# Redesigning an antibody Fv against a Paenibacillus carrier domain-containing protein

The target was a carrier domain-containing protein from Paenibacillus.

Target (residues unprefixed): MTNTSIDSIYNQVVHVIGKIVKKSPENIVDDHQLIEDLGLDSLLFLDLLAELEAKFGFELSIDDFDPEYFHSVHSTVAFVKDRVQA

Starting Fv (heavy chain H:, light chain L:, each numbered sequentially): VH: EVQLVESGGGLVQPGGSLRLSCAASGFTFILHEIHWVRQAPGKGLEWVASIFAVLGATSYADSVKGRFTISADTSKNTAYLQMNSLRAEDTAVYYCARLGHDRKYGGGFLDYWGQGTLVTVSS VL: DIQMTQSPSSLSASVGDRVTITCRASQSIDNRVAWYQQKPGKAPKLLIYSDSILQSGVPSRFSGSRSGTDFTLTISSLQPEDFATYYCQQKSRFTLTFGQGTKVEIK

The predicted pose of the binder on its target:
């Protein structure tokens, strides 16, 4: 059994979010809003971007931002999936 | 060089409205929180509102909720504070300030401030 | 909601004195604290962030420390240009809380 068989993009993103906002992954659900439910602020947002880039091997440009990408856990996972496949 | 320049202050009667502007330059505007902080004559600093433009996040002090609205025009790197239903206790110098980032040490801090704009609410 | 209680509200000291200003959080916090200096008619200026890190250009006579819910700004040898009002500040999510200020007057 390889580590890749237990890792999904969803689970990996939830663990990153949990690390950044200091919450157990078990207490993070798909429809949680990053700001209202999980307490994201601007510094935590920059930390989140850096951790996602490092973990998934992509680079972001300011021109790539859309406010809806990081609204929720769901939209963040979708954003990462899109970047990993590109 | 980072700069923040407030404008729009003036004399207004109770119940009136004003819109303040905070024109920013020298940094990536949408990635920093912009905060409004006011200071009544002879008094301390009071936080008023904030905006984080890249995520559209806004927050307000209880004393101004429902009366003040913070917004941004990212094409002009400018934040606005629309102040409605003004009261005498809103009389203050209004500063805009940028939240700084230090990823090594963290912490929430306002590293650059504008010069302030005076709002006087008087009959 | 976290309140920051600053003491003393004012003090008078001589050039060369050691000055200590304390800010107390109303509850235990994980947040870090910033300190600002404000001279009459001017905008506040950041002195210290993250409890103890000096902002660039701030003289080394300024220092900050933390013990539990107590946050301290110290001026090791007061200078004439240090006449000002000092504020502590903490941040919770997108909101800020300032202490009420400490006015330092030079004798």
């Amino acid at each position: 059994m390889t580590n890749t068989s237990i890792d999904s993009i969803y689970n990996q993103v939830v663990h990153v979010i949990g690390k950044i906002v200091k919450k157990s992954p078990e207490n993070i659900v798909d429809d949680h809003q990053l700001i209202e439910d999980l307490g994201l602020d601007s510094l935590l947002f920059l930390d989140l971007l850096a951790e996602l880039e490092a973990k998934f091997g992509f680079e972001l440009s300011i021109d790539d931002f859309d406010p809806e990408y990081f609204h929720s856990v769901h939209s963040t996972v979708a954003f990462v999936k899109d970047r990993v496949q590109a | 060089e980072v700069q923040l320049v407030e404008s729009g202050g003036g004399l207004v009667q109770p119940g009136g409205s004003l819109r303040l502007s905070c024109a920013a330059s020298g940094f990536t505007f949408i990635l920093h929180e912009i905060h409004w902080v006011r200071q009544a004559p002879g008094k301390g600093l009071e936080w008023v509102a904030s905006i984080f433009a890249v995520l559209g996040a806004t927050s307000y002090a209880d004393s101004v909720k429902g009366r003040f609205t913070i917004s941004a025009d990212t094409s002009k790197n400018t934040a606005y504070l629309q102040m409605n239903s003004l009261r005498a206790e809103d009389t203050a110098v209004y500063y805009c300030a940028r939240l700084g980032h230090d990823r090594k040490y963290g912490g929430g801090f306002l590293d650059y401030w504008g010069q302030g704009t005076l709002v006087t609410v008087s009959s | 909601d976290i309140q920051m209680t600053q003491s003393p509200s004012s003090l008078s000291a001589s050039v060369g004195d050691r000055v200590t200003i304390t800010c107390r959080a109303s509850q235990s916090i994980d947040n870090r604290v910033a300190w600002y200096q404000q001279k009459p008619g001017k905008a506040p200026k950041l002195l210290i962030y993250s409890d103890s890190i000096l902002q660039s250009g701030v003289p080394s006579r300024f220092s900050g420390s933390r013990s539990g819910t107590d946050f301290t700004l110290t001026i090791s040898s007061l200078q004439p240009e240090d006449f000002a009002t000092y504020y502590c500040q903490q941040k919770s999510r997108f909101t800020l809380t300032f202490g009420q200020g400490t006015k330092v007057e030079i004798k």

All structures and binding effects here were predicted, and none should be taken as an experimental finding.

## Trial 1: H:Leu99Tyr and H:Arg103Gly

H:Leu99 grazed Ser42, while H:Arg103 lay against Leu46 and formed a salt bridge with Asp47. With both changes included, the binder was predicted to fall far short of the parent sequence. The tyrosine reached Leu43, but the glycine made no stable contact, and the salt bridge from L:Lys91 to Asp41 disappeared. The new packing probably could not repay these losses.

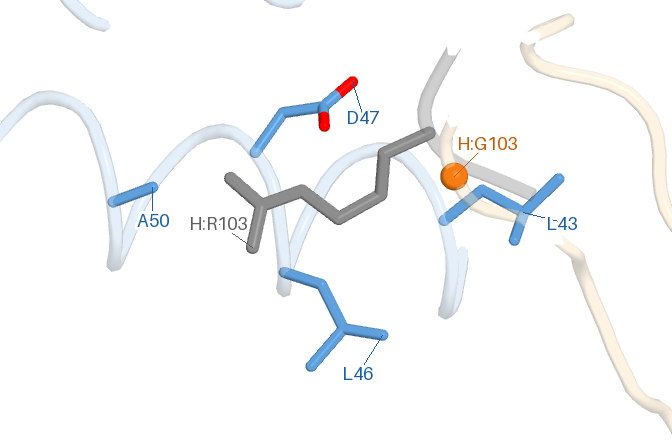
H:Arg103Gly near Leu43, Leu46 and Asp47, with the old side chain gray, the new residue orange and target residues blue. These views use one predicted model apiece and draw its polar contacts as dashes; the text follows the consensus of the predictions, so the two can differ.

## Trial 2: H:Glu33Gly and H:Arg103Lys

H:Glu33 hydrogen-bonded to the side chain and backbone of Ser42, and H:Arg103 held Leu46 and Asp47. Set against the parent sequence, this variant was modelled as a far weaker binder. It could not be placed reliably on the target, so losing the grip on Ser42 was only a plausible explanation.

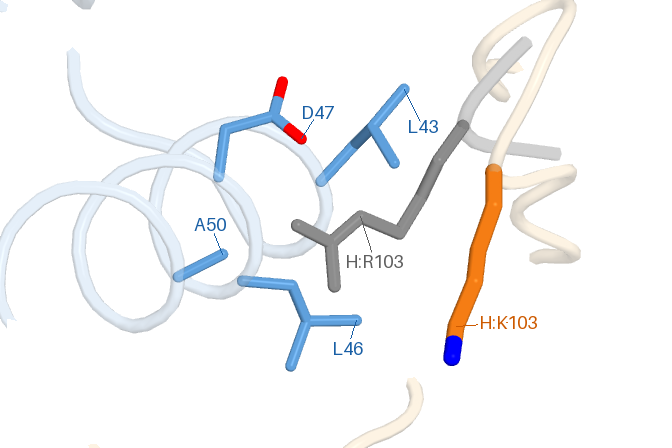
H:Arg103Lys, laid onto the parent sequence's pose, near Leu46 and Asp47.

## Trial 3: L:Ser52Thr and L:Ser92Asn

Neither serine had a lasting contact with the target. When both were changed, predicted binding stayed about level, and the parent sequence was retained. The new residues also stayed clear of the target, and the contact shifts elsewhere apparently mattered little on balance.

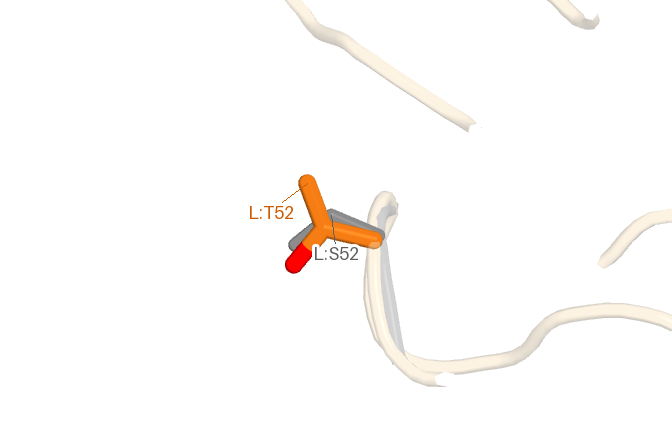
L:Ser52Thr, with the old binder laid onto the new pose and no target residue close enough to draw.

## Trial 4: H:Glu33Ser and H:Asp102Val

H:Glu33 bonded to Ser42 despite the like charge of nearby Asp41, and H:Asp102 brushed Leu43. Computed binding after these changes was far worse than the parent sequence's. No dependable pose emerged. Serine may have been too short to replace the glutamate's hydrogen bonds, though the valine could have contributed.

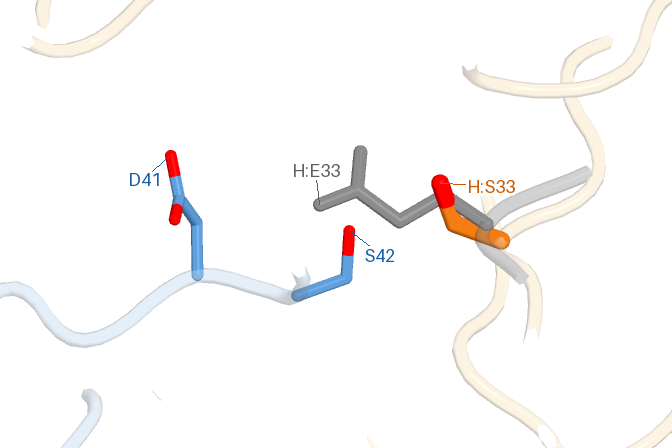
H:Glu33Ser, laid onto the parent sequence's pose, beside Asp41 and Ser42.

## Trial 5: H:Asp102Thr and L:Lys91Leu

H:Asp102 only skimmed Leu43, whereas L:Lys91 paired with Asp41. Given these changes, the binder was expected to bind much as before, and neither was kept. The threonine still skimmed Leu43 and the leucine left the target, suggesting that this salt bridge was dispensable.

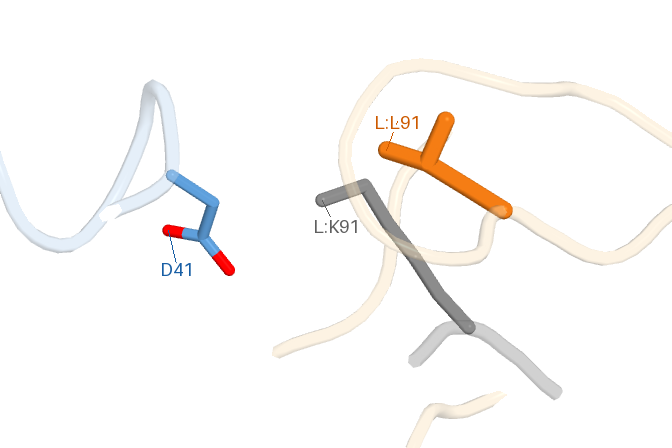
L:Lys91Leu beside Asp41.

## Trial 6: H:Ala57Val and H:Phe109Tyr

H:Ala57 in CDR-H2 lightly touched Ile35, and H:Phe109 in CDR-H3 had no persistent target contact. With this pair included, the binder was predicted to outbind the parent sequence, and both changes were carried forward. The valine remained marginal and the tyrosine stayed off the target, while some contacts elsewhere lapsed, including L:Phe94 with Ile35. The contacts did not explain the gain.

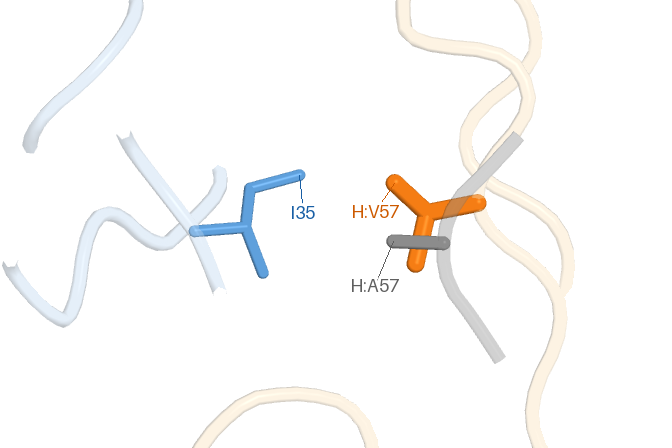
H:Ala57Val beside Ile35.

## Trial 7: L:Phe94Trp

L:Phe94 in CDR-L3 now rested against Asp41 and Ser42. The tryptophan variant was modelled as a stronger binder and became the parent sequence. Its larger ring kept those contacts and also reached Ile35, probably burying more hydrophobic surface, although L:Arg93 lost a hydrogen bond to the Ile35 backbone.

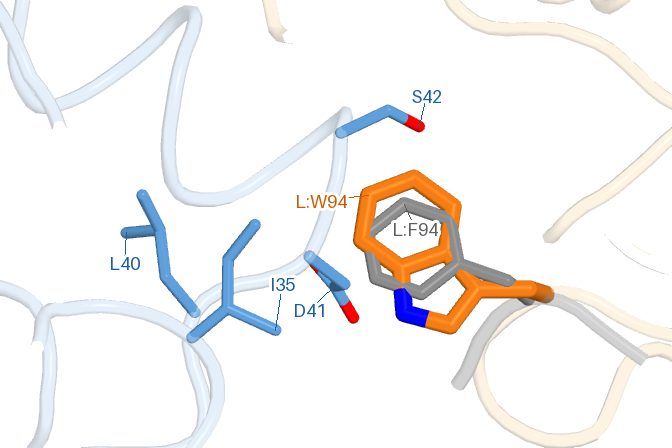
L:Phe94Trp among Ile35, Leu40, Asp41 and Ser42.

## Trial 8: H:Leu55His and H:Arg103Asn

H:Leu55 sat against Ile35 and Phe45, and H:Arg103 paired with Asp47. When both were changed, predicted binding dropped sharply. The histidine preserved the packing and added a hydrogen bond to the Phe70 backbone, but the asparagine lost Asp47, and L:Trp94 slipped off Ile35. Either removing the long cation or putting a polar ring on a greasy patch could have been responsible.

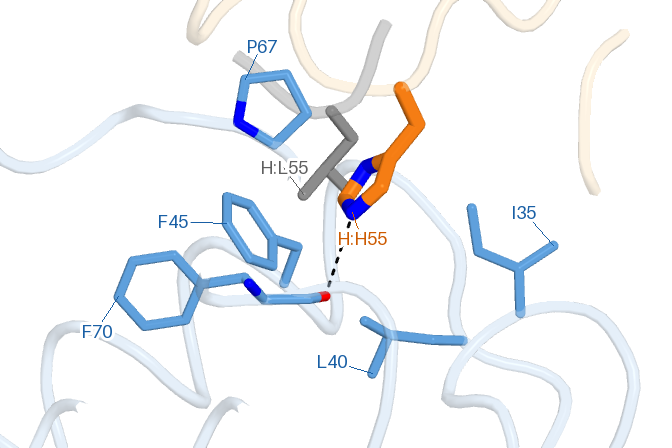
H:Leu55His near Ile35, Phe45 and Phe70.

## Trial 9: H:Phe52Asn

H:Phe52 in CDR-H2 covered Ser42 and Phe45. Computed binding after this single change was far poorer than the parent sequence's. The asparagine scarcely reached Ser42 and lost Phe45. New hydrogen bonds formed elsewhere, but apparently could not substitute for a large nonpolar ring against Phe45.

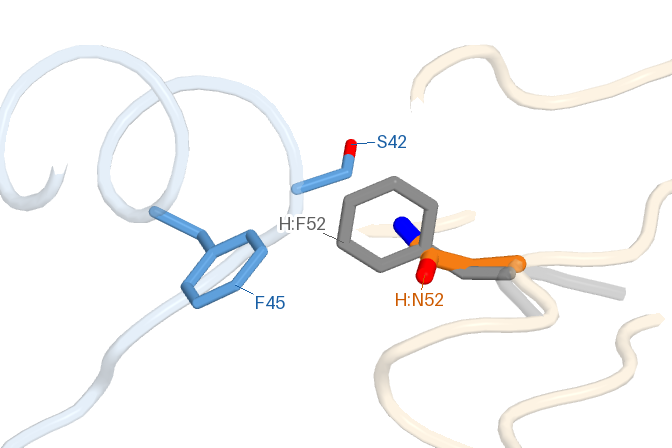
H:Phe52Asn beside Ser42 and Phe45.

## Trial 10: L:Arg93Ser

L:Arg93 lay over Gly39 and hydrogen-bonded to the backbones of Gly39 and Leu40. Given serine, the binder was expected to bind about equally well, and the arginine stayed. The serine made no lasting contact, and the bridge from H:Arg103 to Asp47 also vanished. These polar interactions seemed to add little, perhaps because water competed for them.

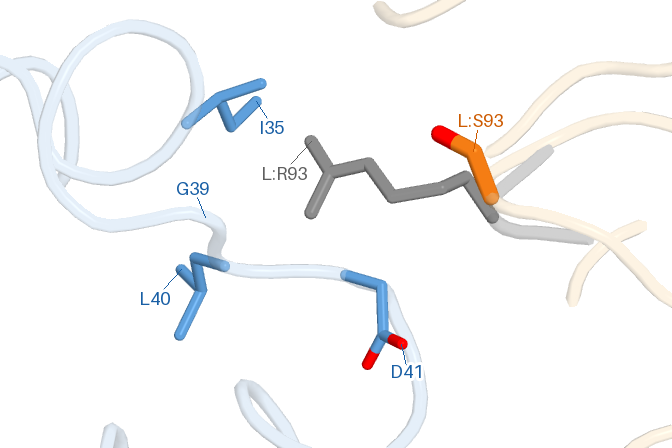
L:Arg93Ser near Gly39 and Leu40.

## Trial 11: H:Phe52His

The ring of H:Phe52 leaned on Ser42 and Phe45. With histidine there, the binder was predicted to underperform the parent sequence by a wide margin. The histidine still met both residues, but L:Trp94 lost Ile35 and Ser42. An aromatic ring alone seemed insufficient, and phenylalanine's size and hydrophobicity probably mattered.

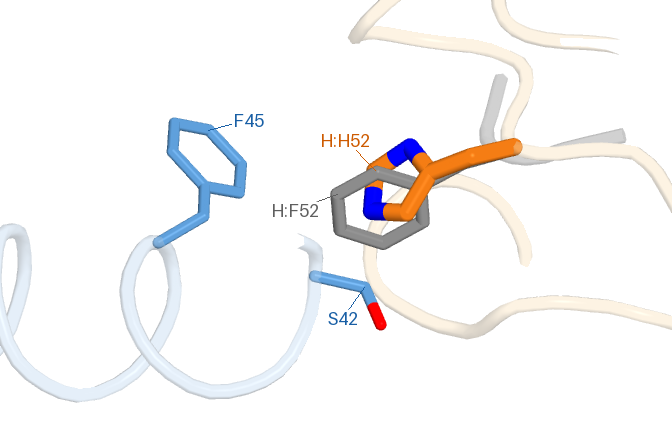
H:Phe52His beside Ser42 and Phe45.

## Trial 12: H:Val57Gly and L:Arg93Thr

H:Val57 grazed Ile35, and L:Arg93 held the backbone at Gly39 and Leu40. Against the parent sequence, this variant was modelled as a much weaker binder. The glycine stayed at the edge of Ile35, and the threonine merely brushed Asp41. Since serine had been tolerated in place of L:Arg93, suspicion fell on glycine loosening CDR-H2, though the branched threonine was not cleared.

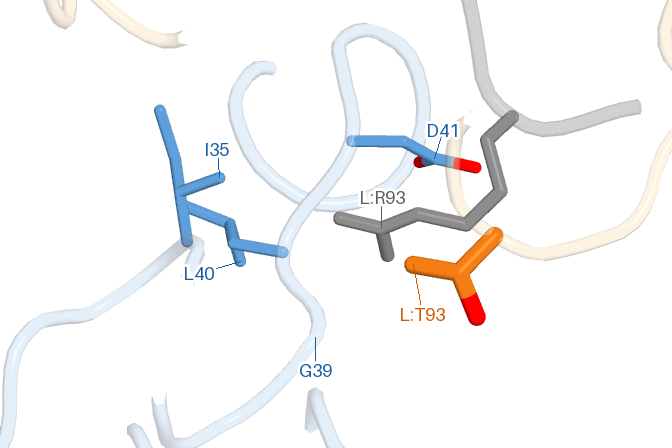
L:Arg93Thr near Gly39, Leu40 and Asp41.

## Trial 13: H:Leu31Ala and H:Ala53Pro

H:Leu31 in CDR-H1 pressed against Leu46, and H:Ala53 just reached Pro67. When both were changed, predicted binding fell steeply. The new alanine kept only a glancing contact with Leu46, and the proline had no stable one. Lost hydrophobic packing, a strained CDR-H2 backbone, or both could have accounted for this.

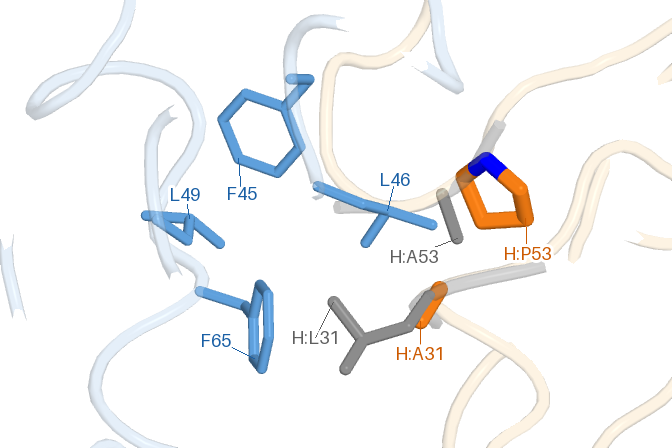
H:Leu31Ala and H:Ala53Pro near Phe45, Leu46, Leu49 and Phe65.

## Trial 14: L:Trp94His

L:Trp94 spanned Ile35, Asp41 and Ser42. Computed binding after the change was far below the parent sequence's. The histidine only skimmed Ile35 and Leu40, and was probably too small and polar to fill the indole's place.

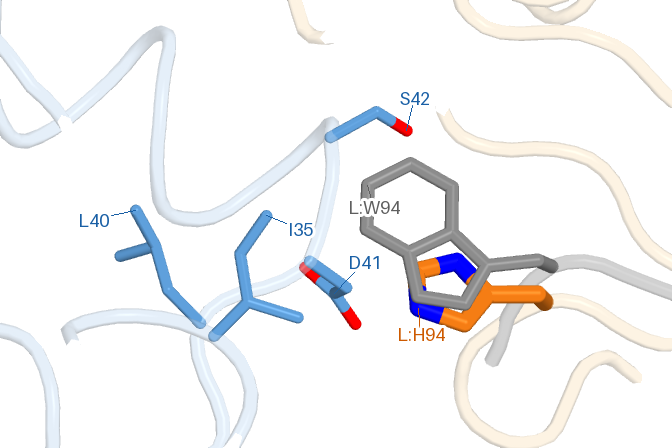
L:Trp94His among Ile35, Leu40, Asp41 and Ser42.

## Trial 15: H:Leu31Phe and H:Gly107Arg

H:Leu31 contacted Leu46, and H:Gly107 in CDR-H3 grazed Leu43. Given these larger residues, the binder was expected to bind worse. Yet the phenylalanine met Phe45, Leu46 and Leu49, while the arginine lay on Leu43 and formed salt bridges with Asp41 and Asp47. The contacts did not explain the decline, though crowding or the cost of burying charge might have.

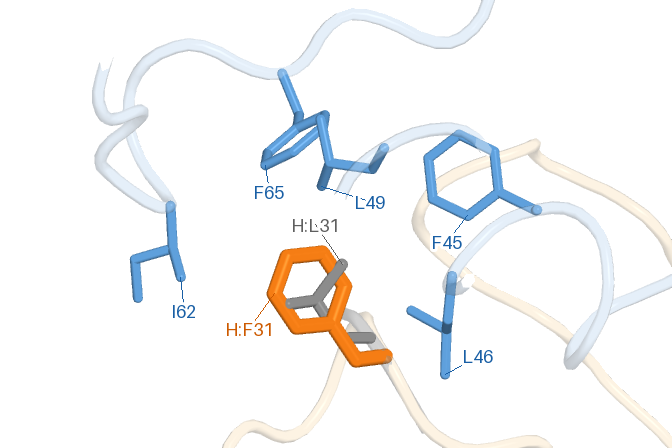
H:Leu31Phe near Phe45, Leu46 and Leu49.

## Trial 16: H:Gly100Glu and H:Gly106Lys

In CDR-H3, H:Gly100 brushed Leu43 and H:Gly106 had no regular target contact. With both changes included, the binder was predicted to outbind the parent sequence, and both were carried forward. The glutamate stayed off the target and the lysine only grazed Leu43, but H:His101 moved from Leu46 to Leu43 and hydrogen-bonded to Ser42. Replacing the flexible glycines may have settled the loop into a more suitable shape.

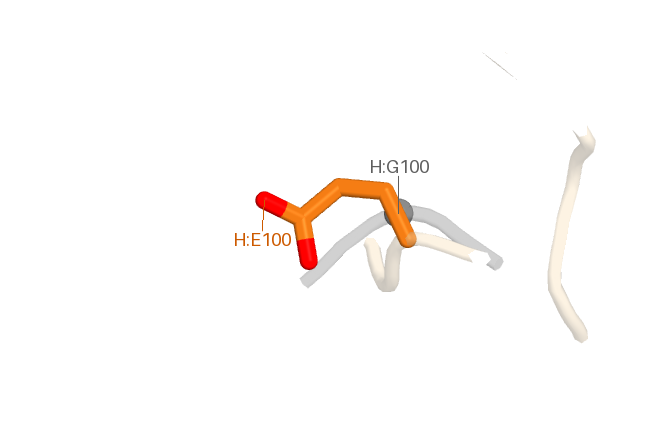
H:Gly100Glu, with no target residue close enough to draw.

## Trial 17: H:Phe52Leu and L:Trp94Phe

H:Phe52 covered Ser42 and Phe45, and L:Trp94 now lay on Asp41 and Ser42. Beside the parent sequence, this variant was modelled as a far weaker binder. The leucine kept only Ser42 and the phenylalanine only Asp41. Shrinking both side chains probably left the middle of the interface underfilled.

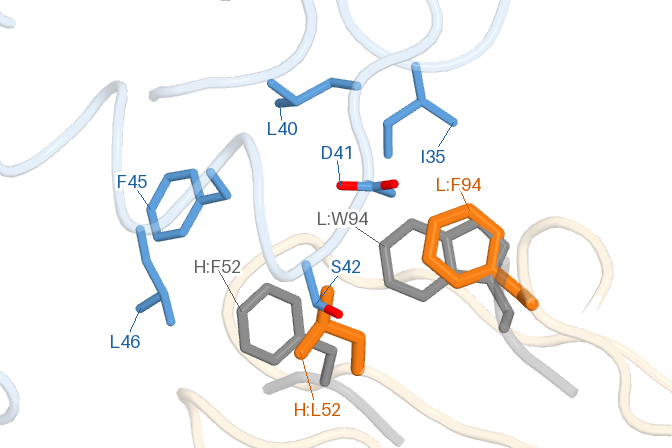
L:Trp94Phe and H:Phe52Leu around Asp41, Ser42 and Phe45.

## Trial 18: H:Ile30Lys and L:Arg93Asn

H:Ile30 nestled against Ile62 and Phe65, while L:Arg93 covered Gly39 and bonded to the Ile35 and Leu40 backbones. When both were changed, predicted binding went down. The lysine only brushed Ile62 and Asp63, the asparagine disengaged, and framework residue H:Thr74 lost Phe65. Given the earlier tolerance of L:Arg93Ser, trading hydrophobic packing for a charged lysine was the likelier cause.

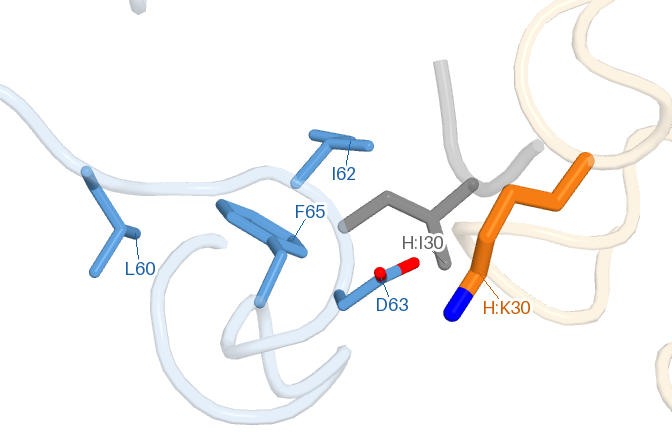
H:Ile30Lys near Ile62, Asp63 and Phe65.

## The final design

The best design came from trial 16 and carried H:Ala57Val, H:Gly100Glu, H:Gly106Lys, H:Phe109Tyr and L:Phe94Trp. It was predicted to bind far better than the start, with a confidently modelled interface.

Final Fv: VH: EVQLVESGGGLVQPGGSLRLSCAASGFTFILHEIHWVRQAPGKGLEWVASIFAVLGVTSYADSVKGRFTISADTSKNTAYLQMNSLRAEDTAVYYCARLEHDRKYKGGYLDYWGQGTLVTVSS VL: DIQMTQSPSSLSASVGDRVTITCRASQSIDNRVAWYQQKPGKAPKLLIYSDSILQSGVPSRFSGSRSGTDFTLTISSLQPEDFATYYCQQKSRWTLTFGQGTKVEIK

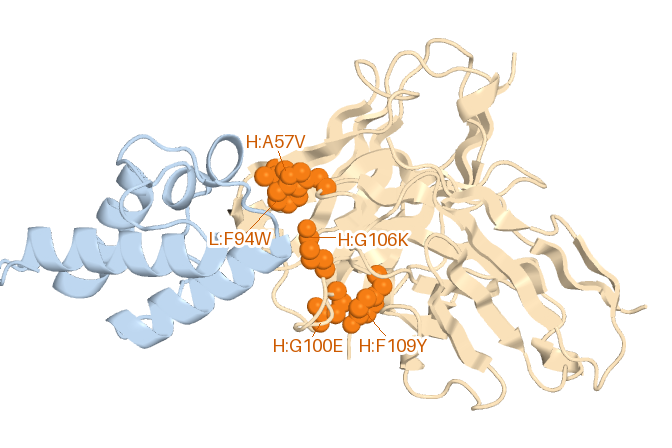
The whole final complex, with the target pale blue, the binder pale orange and side chains that differ from the start as orange spheres.

## What this target wants from a binder

The predictions favored large, mostly nonpolar rings around Asp41, Ser42 and Phe45, and single changes supported H:Phe52 and L:Trp94 most directly. Aliphatic residues extended the interface, with H:Ile30 on Ile62 and Phe65, H:Leu31 on Leu46, H:Val54 on Phe45, and H:Leu55 on Phe45 and Phe70.

The favored design also offered Ser42 hydrogen bonds from H:Glu33 and H:His101, and set H:Arg103 opposite Asp47. Every variant replacing H:Glu33 or H:Arg103 fared far worse, but each carried a second change, and the Asp47 bridge once lapsed without evident cost. L:Lys91 and L:Arg93 looked more negotiable. The pairs H:Val57 with H:Tyr109 and H:Glu100 with H:Lys106 helped despite little direct contact, possibly by shaping the loops.

The predictions argued against shrinking the central rings, putting polar residues on the hydrophobic patches, or assuming that extra contacts and salt bridges would bring tighter binding.